The target is ImmR, a helix-turn-helix transcriptional regulator from Eubacteriales, possibly represented here by a single domain. The site is a mostly helical surface where acidic and polar side chains lie beside aromatic ones.

Target sequence: MIKMYKRIRDLREDHDLSQEQLAEYLHISQSTYSRYESGYLDIPSAVLIALSQFYKVSVDYLLGLTD

The starting design is an 82-residue minibinder: SDEDREERKREIREEFLRFLIDALLLMLENGDVSKEEEREILRLIARIRKRLEEGNPTKEDVQEIFERYREIKRRVEERRNQ

The two are predicted to dock like this:
Amino acid sequence: MIKMYKRIRDLREDHDLSQEQLAEYLHISQSTYSRYESGYLDIPSAVLIALSQFYKVSVDYLLGLTD
Amino acid sequence: SDEDREERKREIREEFLRFLIDALLLMLENGDVSKEEEREILRLIARIRKRLEEGNPTKEDVQEIFERYREIKRRVEERRNQ
């Protein structure tokens, strides 16, 4: 859980993307994206799959289960 | 490697720009845009395509294009709510 949120934030920052840009890509509000990234809301599996496809990384990597 | 990392950043920027083209085209397809908005959308699509052809868009290029996209989208949505 904690590894997942840090990893997702690090991926976004490492690619020089704003929360607004990702929110637009995911068809959600920036406030909803912020809540996903902070852990305030659970990240739906569809969002994890979309992020996996966008960044071209495995869902296992996003979850923090692999390096 | 550092080269692989920089290539992925370029690929992500280009992927996001292609997404913006698709979103702009969808605005045209859904209708309810003014002639002025249509012109602005087509001009922005052309600007994005030019950046993709030139290659290696900067993060500043992407952010500037995105802000223009958001301005257009906001106006289209405001008009729909009236």

The binder's first helix lays Ile12, Glu15, Phe16 and Phe19 across a patch that includes target His15, Gln21, Tyr25, Phe54 and Tyr55. Its third helix faces target Asp16, Glu20, Gln21 and Glu24. All structures and outcomes here are computed rather than measured, so they are plausible but unconfirmed.

## Trial 1: Positions 13 and 16

What do Arg13→Tyr and Phe16→Trp do in the binder's first helix?

They lower predicted affinity. Trp16 keeps the contact with target Gln21 and adds Tyr25 and Phe54. Tyr13 trades a salt bridge with target Asp16 for packing against Leu17 and a hydrogen bond to the His15 backbone. Binder Lys9 takes over that bridge, while Gln63 loses its hydrogen bond to target Gln21. The added packing may not repay the polar rearrangement, but neither mutation can be blamed alone.

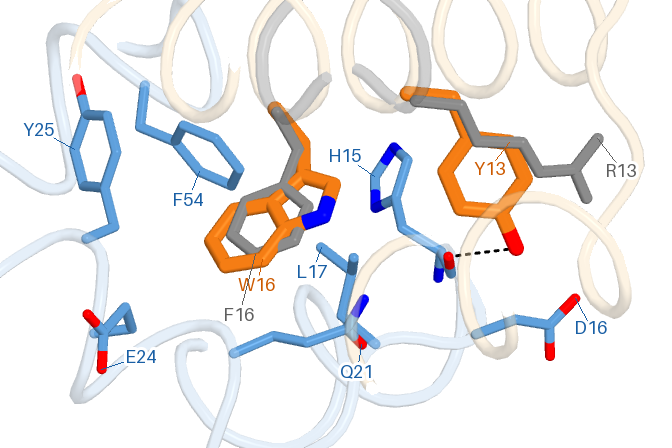
Arg13→Tyr and Phe16→Trp, with old side chains gray, new ones orange, and target residues including Asp16, Gln21 and Phe54 blue. Only one of the repeated predictions is pictured each time, with dashes for its possible hydrogen bonds; the description keeps to bonds found in a majority of the models.

## Trial 2: Position 9

How does Lys9→Tyr, in the same helix, fare?

The modelled interaction gets much weaker. Lysine only grazes target Asp14 and His15, whereas tyrosine rests against both, and binder Phe16 gains contact with target Phe54. However, binder Arg13 loses its salt bridge to target Asp16. Removing a positive charge near this acidic stretch may also be costly.

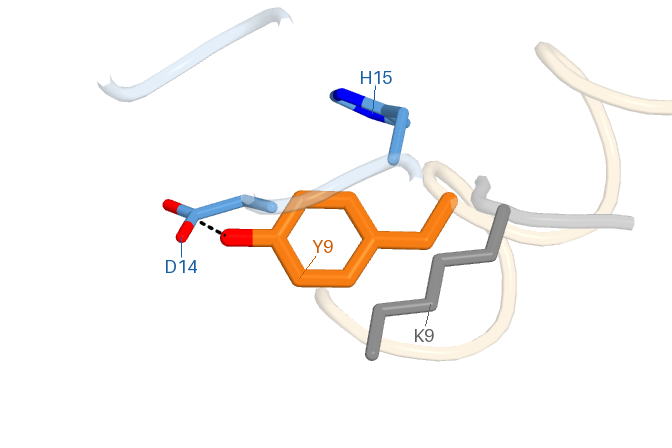
Lys9→Tyr beside target Asp14 and His15.

## Trial 3: Position 19

What follows from Phe19→Asp, further along the first helix?

Predicted affinity falls sharply. Phenylalanine lies against target Glu24 and Tyr25, but with aspartate no reliable bound arrangement emerges. Losing the ring and placing a negative charge near target Glu24 probably both contribute.

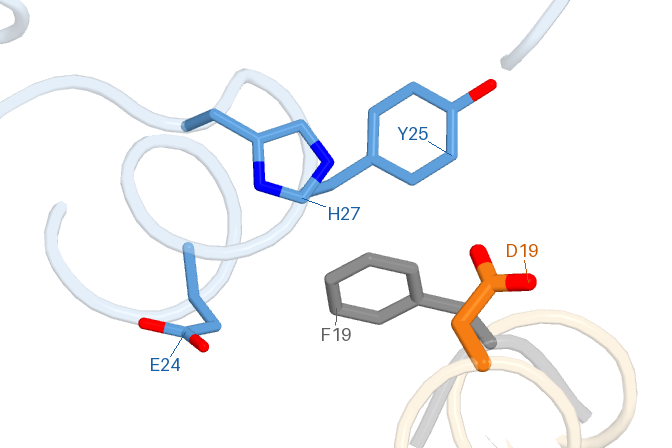
Phe19→Asp with target Glu24, Tyr25 and His27.

## Trial 4: Position 63

What is the effect of Gln63→His in the third helix?

Predicted affinity is about the same, and the mutation is not kept. Glutamine's hydrogen bond to target Gln21 disappears, and histidine finds no lasting partner. Target Glu20 loses both its salt bridge with binder Arg70 and its unfavorable closeness to binder Glu67, changes that may offset each other.

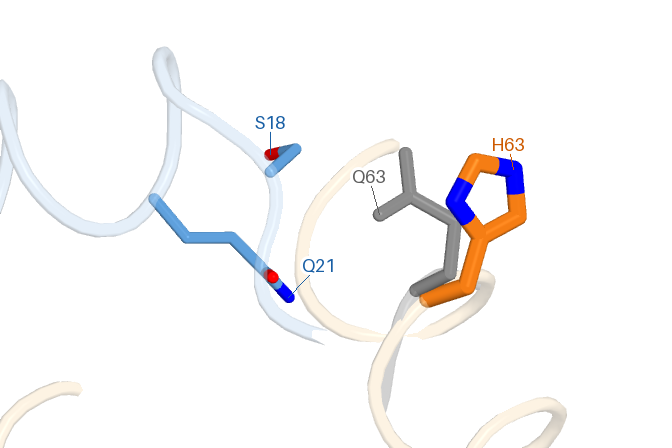
Gln63→His near target Ser18 and Gln21.

## Trial 5: Positions 13 and 19

How does the design respond to Arg13→Met with Phe19→Met?

Its modelled interaction becomes far weaker. Met13 touches target Asp16 but cannot form arginine's salt bridge. Met19 retains target Tyr25 but lets go of Glu24, while binder Lys9 settles against target Asp14. Flexible, neutral methionine may be a poor substitute for the charge, the ring or both.

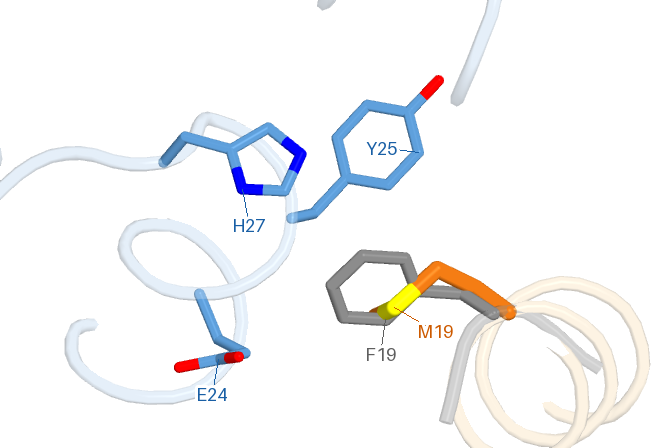
Phe19→Met with target Glu24, Tyr25 and His27.

## Trial 6: Positions 66 and 67

What happens with Phe66→Trp and Glu67→Asp in the third helix?

Predicted affinity is higher, and this design replaces the start as the running best. Trp66 covers target Glu20, Gln21 and Glu24 as phenylalanine does, but offers a broader ring. The shorter Asp67 no longer holds a negative charge close to target Glu20. Fuller packing, reduced repulsion or both could explain the gain. Elsewhere, binder Phe16 reaches target Phe54, while the binder's Arg13 salt bridge and Gln63 hydrogen bond are lost.

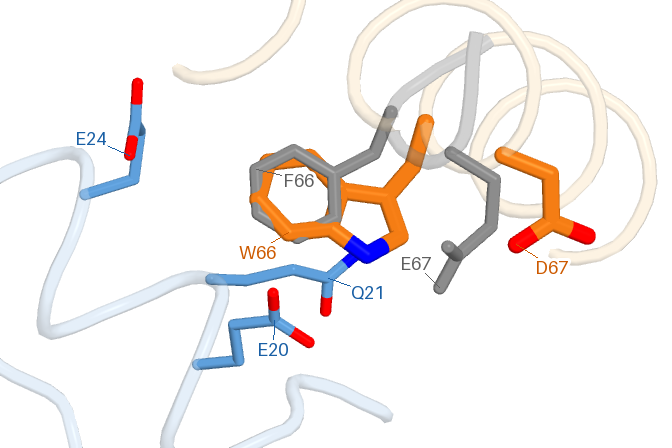
Phe66→Trp and Glu67→Asp opposite target Glu20, Gln21 and Glu24.

## Trial 7: Position 12

What does trimming a first-helix side chain with Ile12→Val do?

The modelled interaction gets stronger, so valine joins the running best. It touches the same target residues as isoleucine: His15, Phe54 and Tyr55. Binder Glu15 also gains a hydrogen bond to target Tyr25, suggesting that the smaller side chain lets the helix sit more comfortably against this aromatic patch.

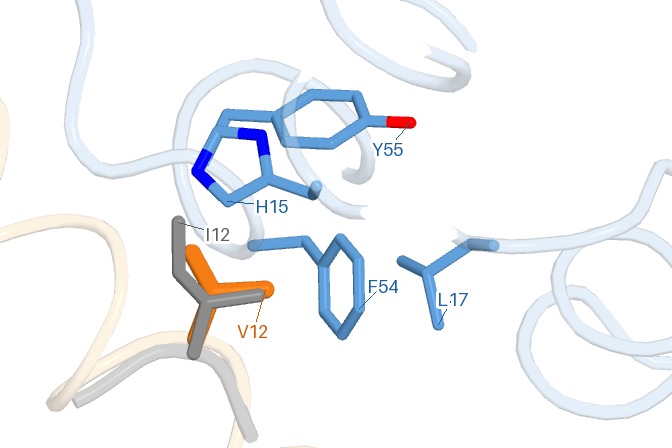
Ile12→Val among target His15, Leu17, Phe54 and Tyr55.

## Trial 8: Positions 63 and 66

How do Gln63→Asp and Trp66→Phe compare with the running best?

Predicted affinity is lower. Asp63 turns a glancing contact with target Gln21 into a hydrogen bond, and Phe66 keeps tryptophan's partners. The binder's Arg13 salt bridge returns and its Phe16 and Phe19 gain packing, but its Glu15 hydrogen bond goes. The smaller ring may be responsible, though this pair cannot establish that.

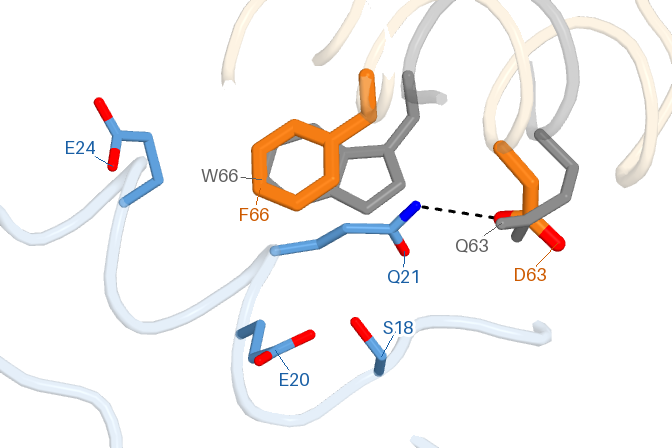
Gln63→Asp and Trp66→Phe near target Glu20, Gln21 and Glu24.

## Trial 9: Positions 9 and 66

What results from Lys9→Arg together with Trp66→Phe?

The modelled interaction weakens greatly. Arg9 keeps lysine's contact with target His15 and adds a hydrogen bond to the Asp14 backbone. Phe66 still meets target Glu20, Gln21 and Glu24. Binder Gln63 regains its hydrogen bond as Glu15 loses its own. These exchanges do not readily explain so large a drop.

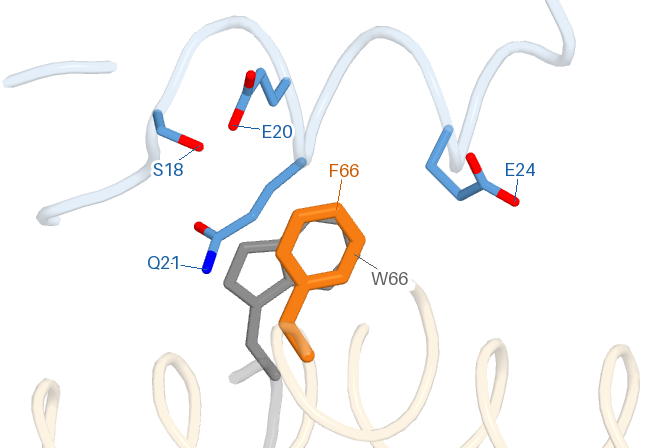
Trp66→Phe with target Glu20, Gln21 and Glu24.

## Trial 10: Positions 40 and 66

What about Glu40→Ala, in the second helix, paired with Trp66→Phe?

Predicted affinity is far lower. Neither residue at position 40 engages the target, and Phe66 keeps the same neighbors. Binder Lys9, Arg13 and Phe19 gain contacts, but Glu15 again loses its hydrogen bond to target Tyr25. Suspicion falls on the recurring removal of tryptophan, although alanine could act indirectly.

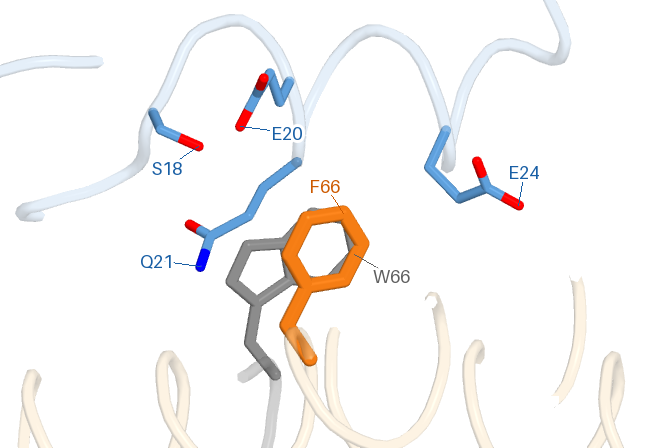
Trp66→Phe beside target Ser18, Glu20, Gln21 and Glu24.

## Trial 11: Position 9

What does Lys9→Arg do alone?

The modelled interaction is essentially unchanged, and lysine stays. Arginine preserves the positive charge and the packing against target His15, and its hydrogen bond to the target's Asp14 backbone brings no evident benefit. This points to Trp66→Phe as the main cost in trial 9.

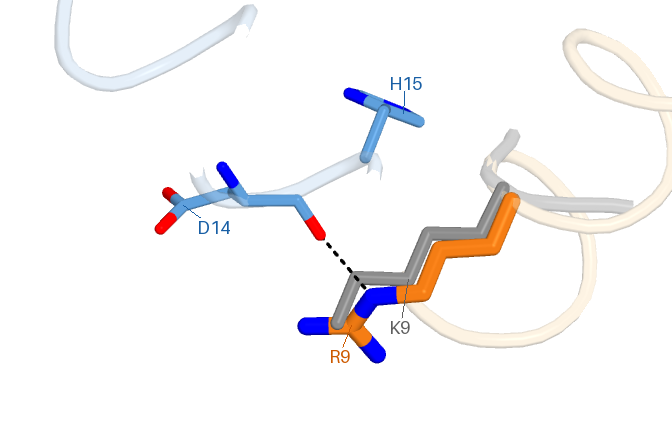
Lys9→Arg beside target Asp14 and His15.

## Trial 12: Positions 15 and 22

How do Glu15→Arg and Asp22→Pro, both in the first helix, turn out?

Predicted affinity holds about level, so neither is adopted. Arg15 gives up the hydrogen bond to target Tyr25 for one to the Phe54 backbone, and lies against Phe54 and Lys56. Position 22 has no stable target contact before or after. Proline tends to disturb helices, so opposing effects could be hidden here.

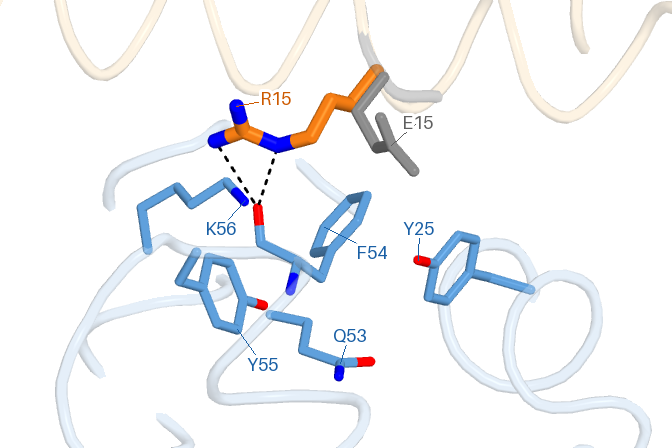
Glu15→Arg with target Tyr25, Phe54 and Lys56.

## Trial 13: Positions 19 and 59

What comes of combining Phe19→Ile with the third-helix mutation Lys59→Arg?

The modelled interaction gets weaker. Arg59 adds a salt bridge to the existing contact with target Asp16. Ile19 keeps target Tyr25 but shifts from Glu24 to Phe54. Binder Lys73 also stops packing against target Glu24, and binder Glu15 loses its hydrogen bond. A branched side chain may fit here less well than a flat ring.

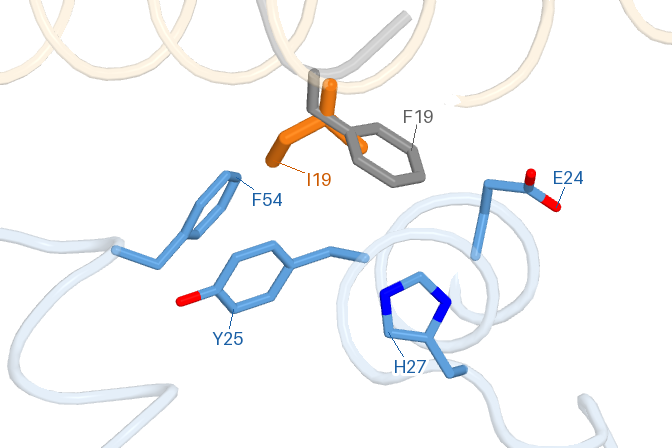
Phe19→Ile among target Glu24, Tyr25, His27 and Phe54.

## Trial 14: Positions 19 and 73

Where do Phe19→Tyr and Lys73→Pro leave the design?

They leave it with lower predicted affinity. Tyr19 preserves the ring's packing and adds hydrogen bonds to target Glu24 and His27. Pro73 forfeits lysine's packing and salt bridge with target Glu24, and binder Arg70 loses packing against target Glu20. Proline, which may also distort the third helix, is a plausible cause, but tyrosine's own effect is unresolved.

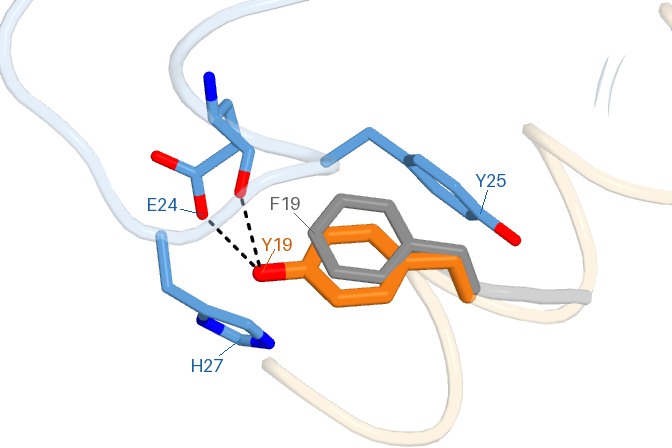
Phe19→Tyr with target Glu24, Tyr25 and His27.

## Trial 15: Positions 15 and 37

What happens when Glu15→Arg accompanies Glu37→Asp?

Predicted affinity rises, and both enter the running best. Arg15 again exchanges the hydrogen bond to target Tyr25 for one to the Phe54 backbone, resting against Phe54 and Lys56 despite the latter's like charge. Position 37, in the second helix, makes no persistent target contact with either side chain. Arginine is the more obvious contributor, perhaps masked by proline in trial 12, but it is never tested alone.

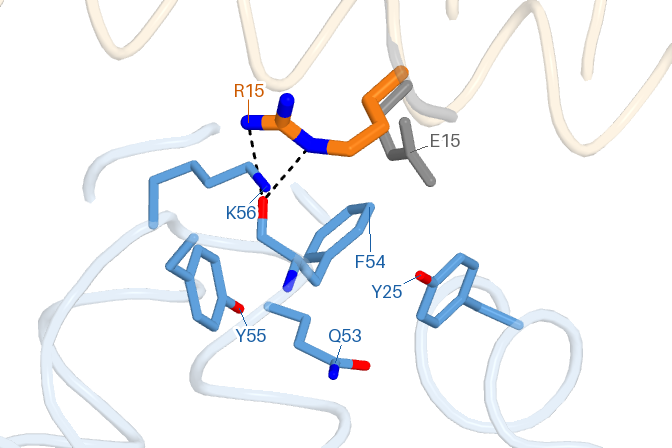
Glu15→Arg near target Tyr25, Phe54 and Lys56.

## Trial 16: Position 66

How does Trp66→Lys fare opposite the target's glutamates?

The modelled interaction is much weaker. Tryptophan spans target Glu20, Gln21 and Glu24, whereas the lysine variant cannot be placed with confidence. A complementary charge apparently cannot replace a broad ring lying across these side chains.

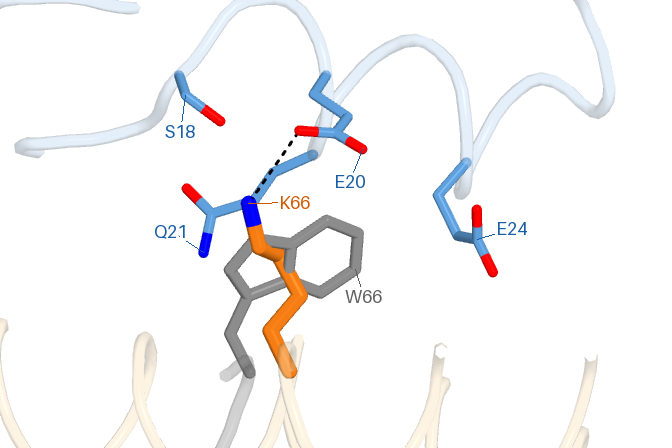
Trp66→Lys opposite target Glu20, Gln21 and Glu24.

## The resulting design

The overall best comes from trial 15 and carries Ile12→Val, Glu15→Arg, Glu37→Asp, Phe66→Trp and Glu67→Asp. Its predicted affinity is far higher than that of the start, and its interface is modelled with confidence.

Final sequence: SDEDREERKREVRERFLRFLIDALLLMLENGDVSKEDEREILRLIARIRKRLEEGNPTKEDVQEIWDRYREIKRRVEERRNQ

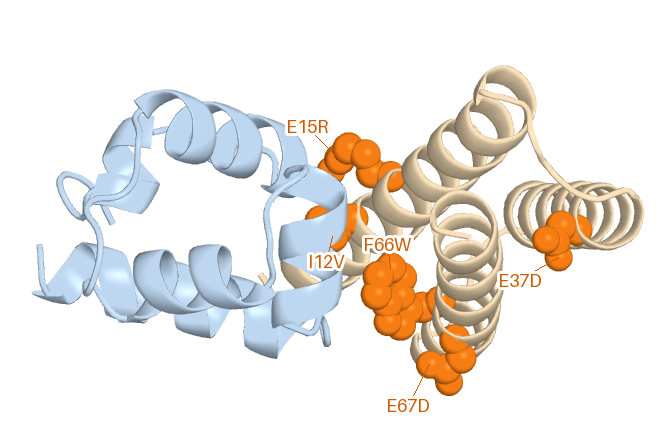
The final complex, with the target pale blue, the binder pale orange and side chains that differ from the start as orange spheres.

## What this target wants

On the binder's first helix, the predictions favor a compact valine at 12 against target His15, Phe54 and Tyr55, and phenylalanine at 19 against target Glu24 and Tyr25. Binder Phe16 is retained between them, and position 9 accepts lysine or arginine. Arginine at 15, reaching the target's Phe54 backbone, is favored in combination with binder Asp37.

On the third helix, they favor tryptophan at 66 across target Glu20, Gln21 and Glu24, alongside the short binder Asp67. Around it, binder Arg70 pairs with target Glu20, binder Tyr69 and Lys73 engage target Glu24, and binder Lys59 rests against target Asp16.

The predictions argue against aspartate at 19, tyrosine at 9 and lysine at 66. On the evidence of paired mutations, they also disfavor phenylalanine at 66, methionine or isoleucine at 19, and proline at 73. Extra hydrogen bonds or salt bridges do not reliably raise predicted affinity, so keeping the rings at 19 and 66 appears to come first.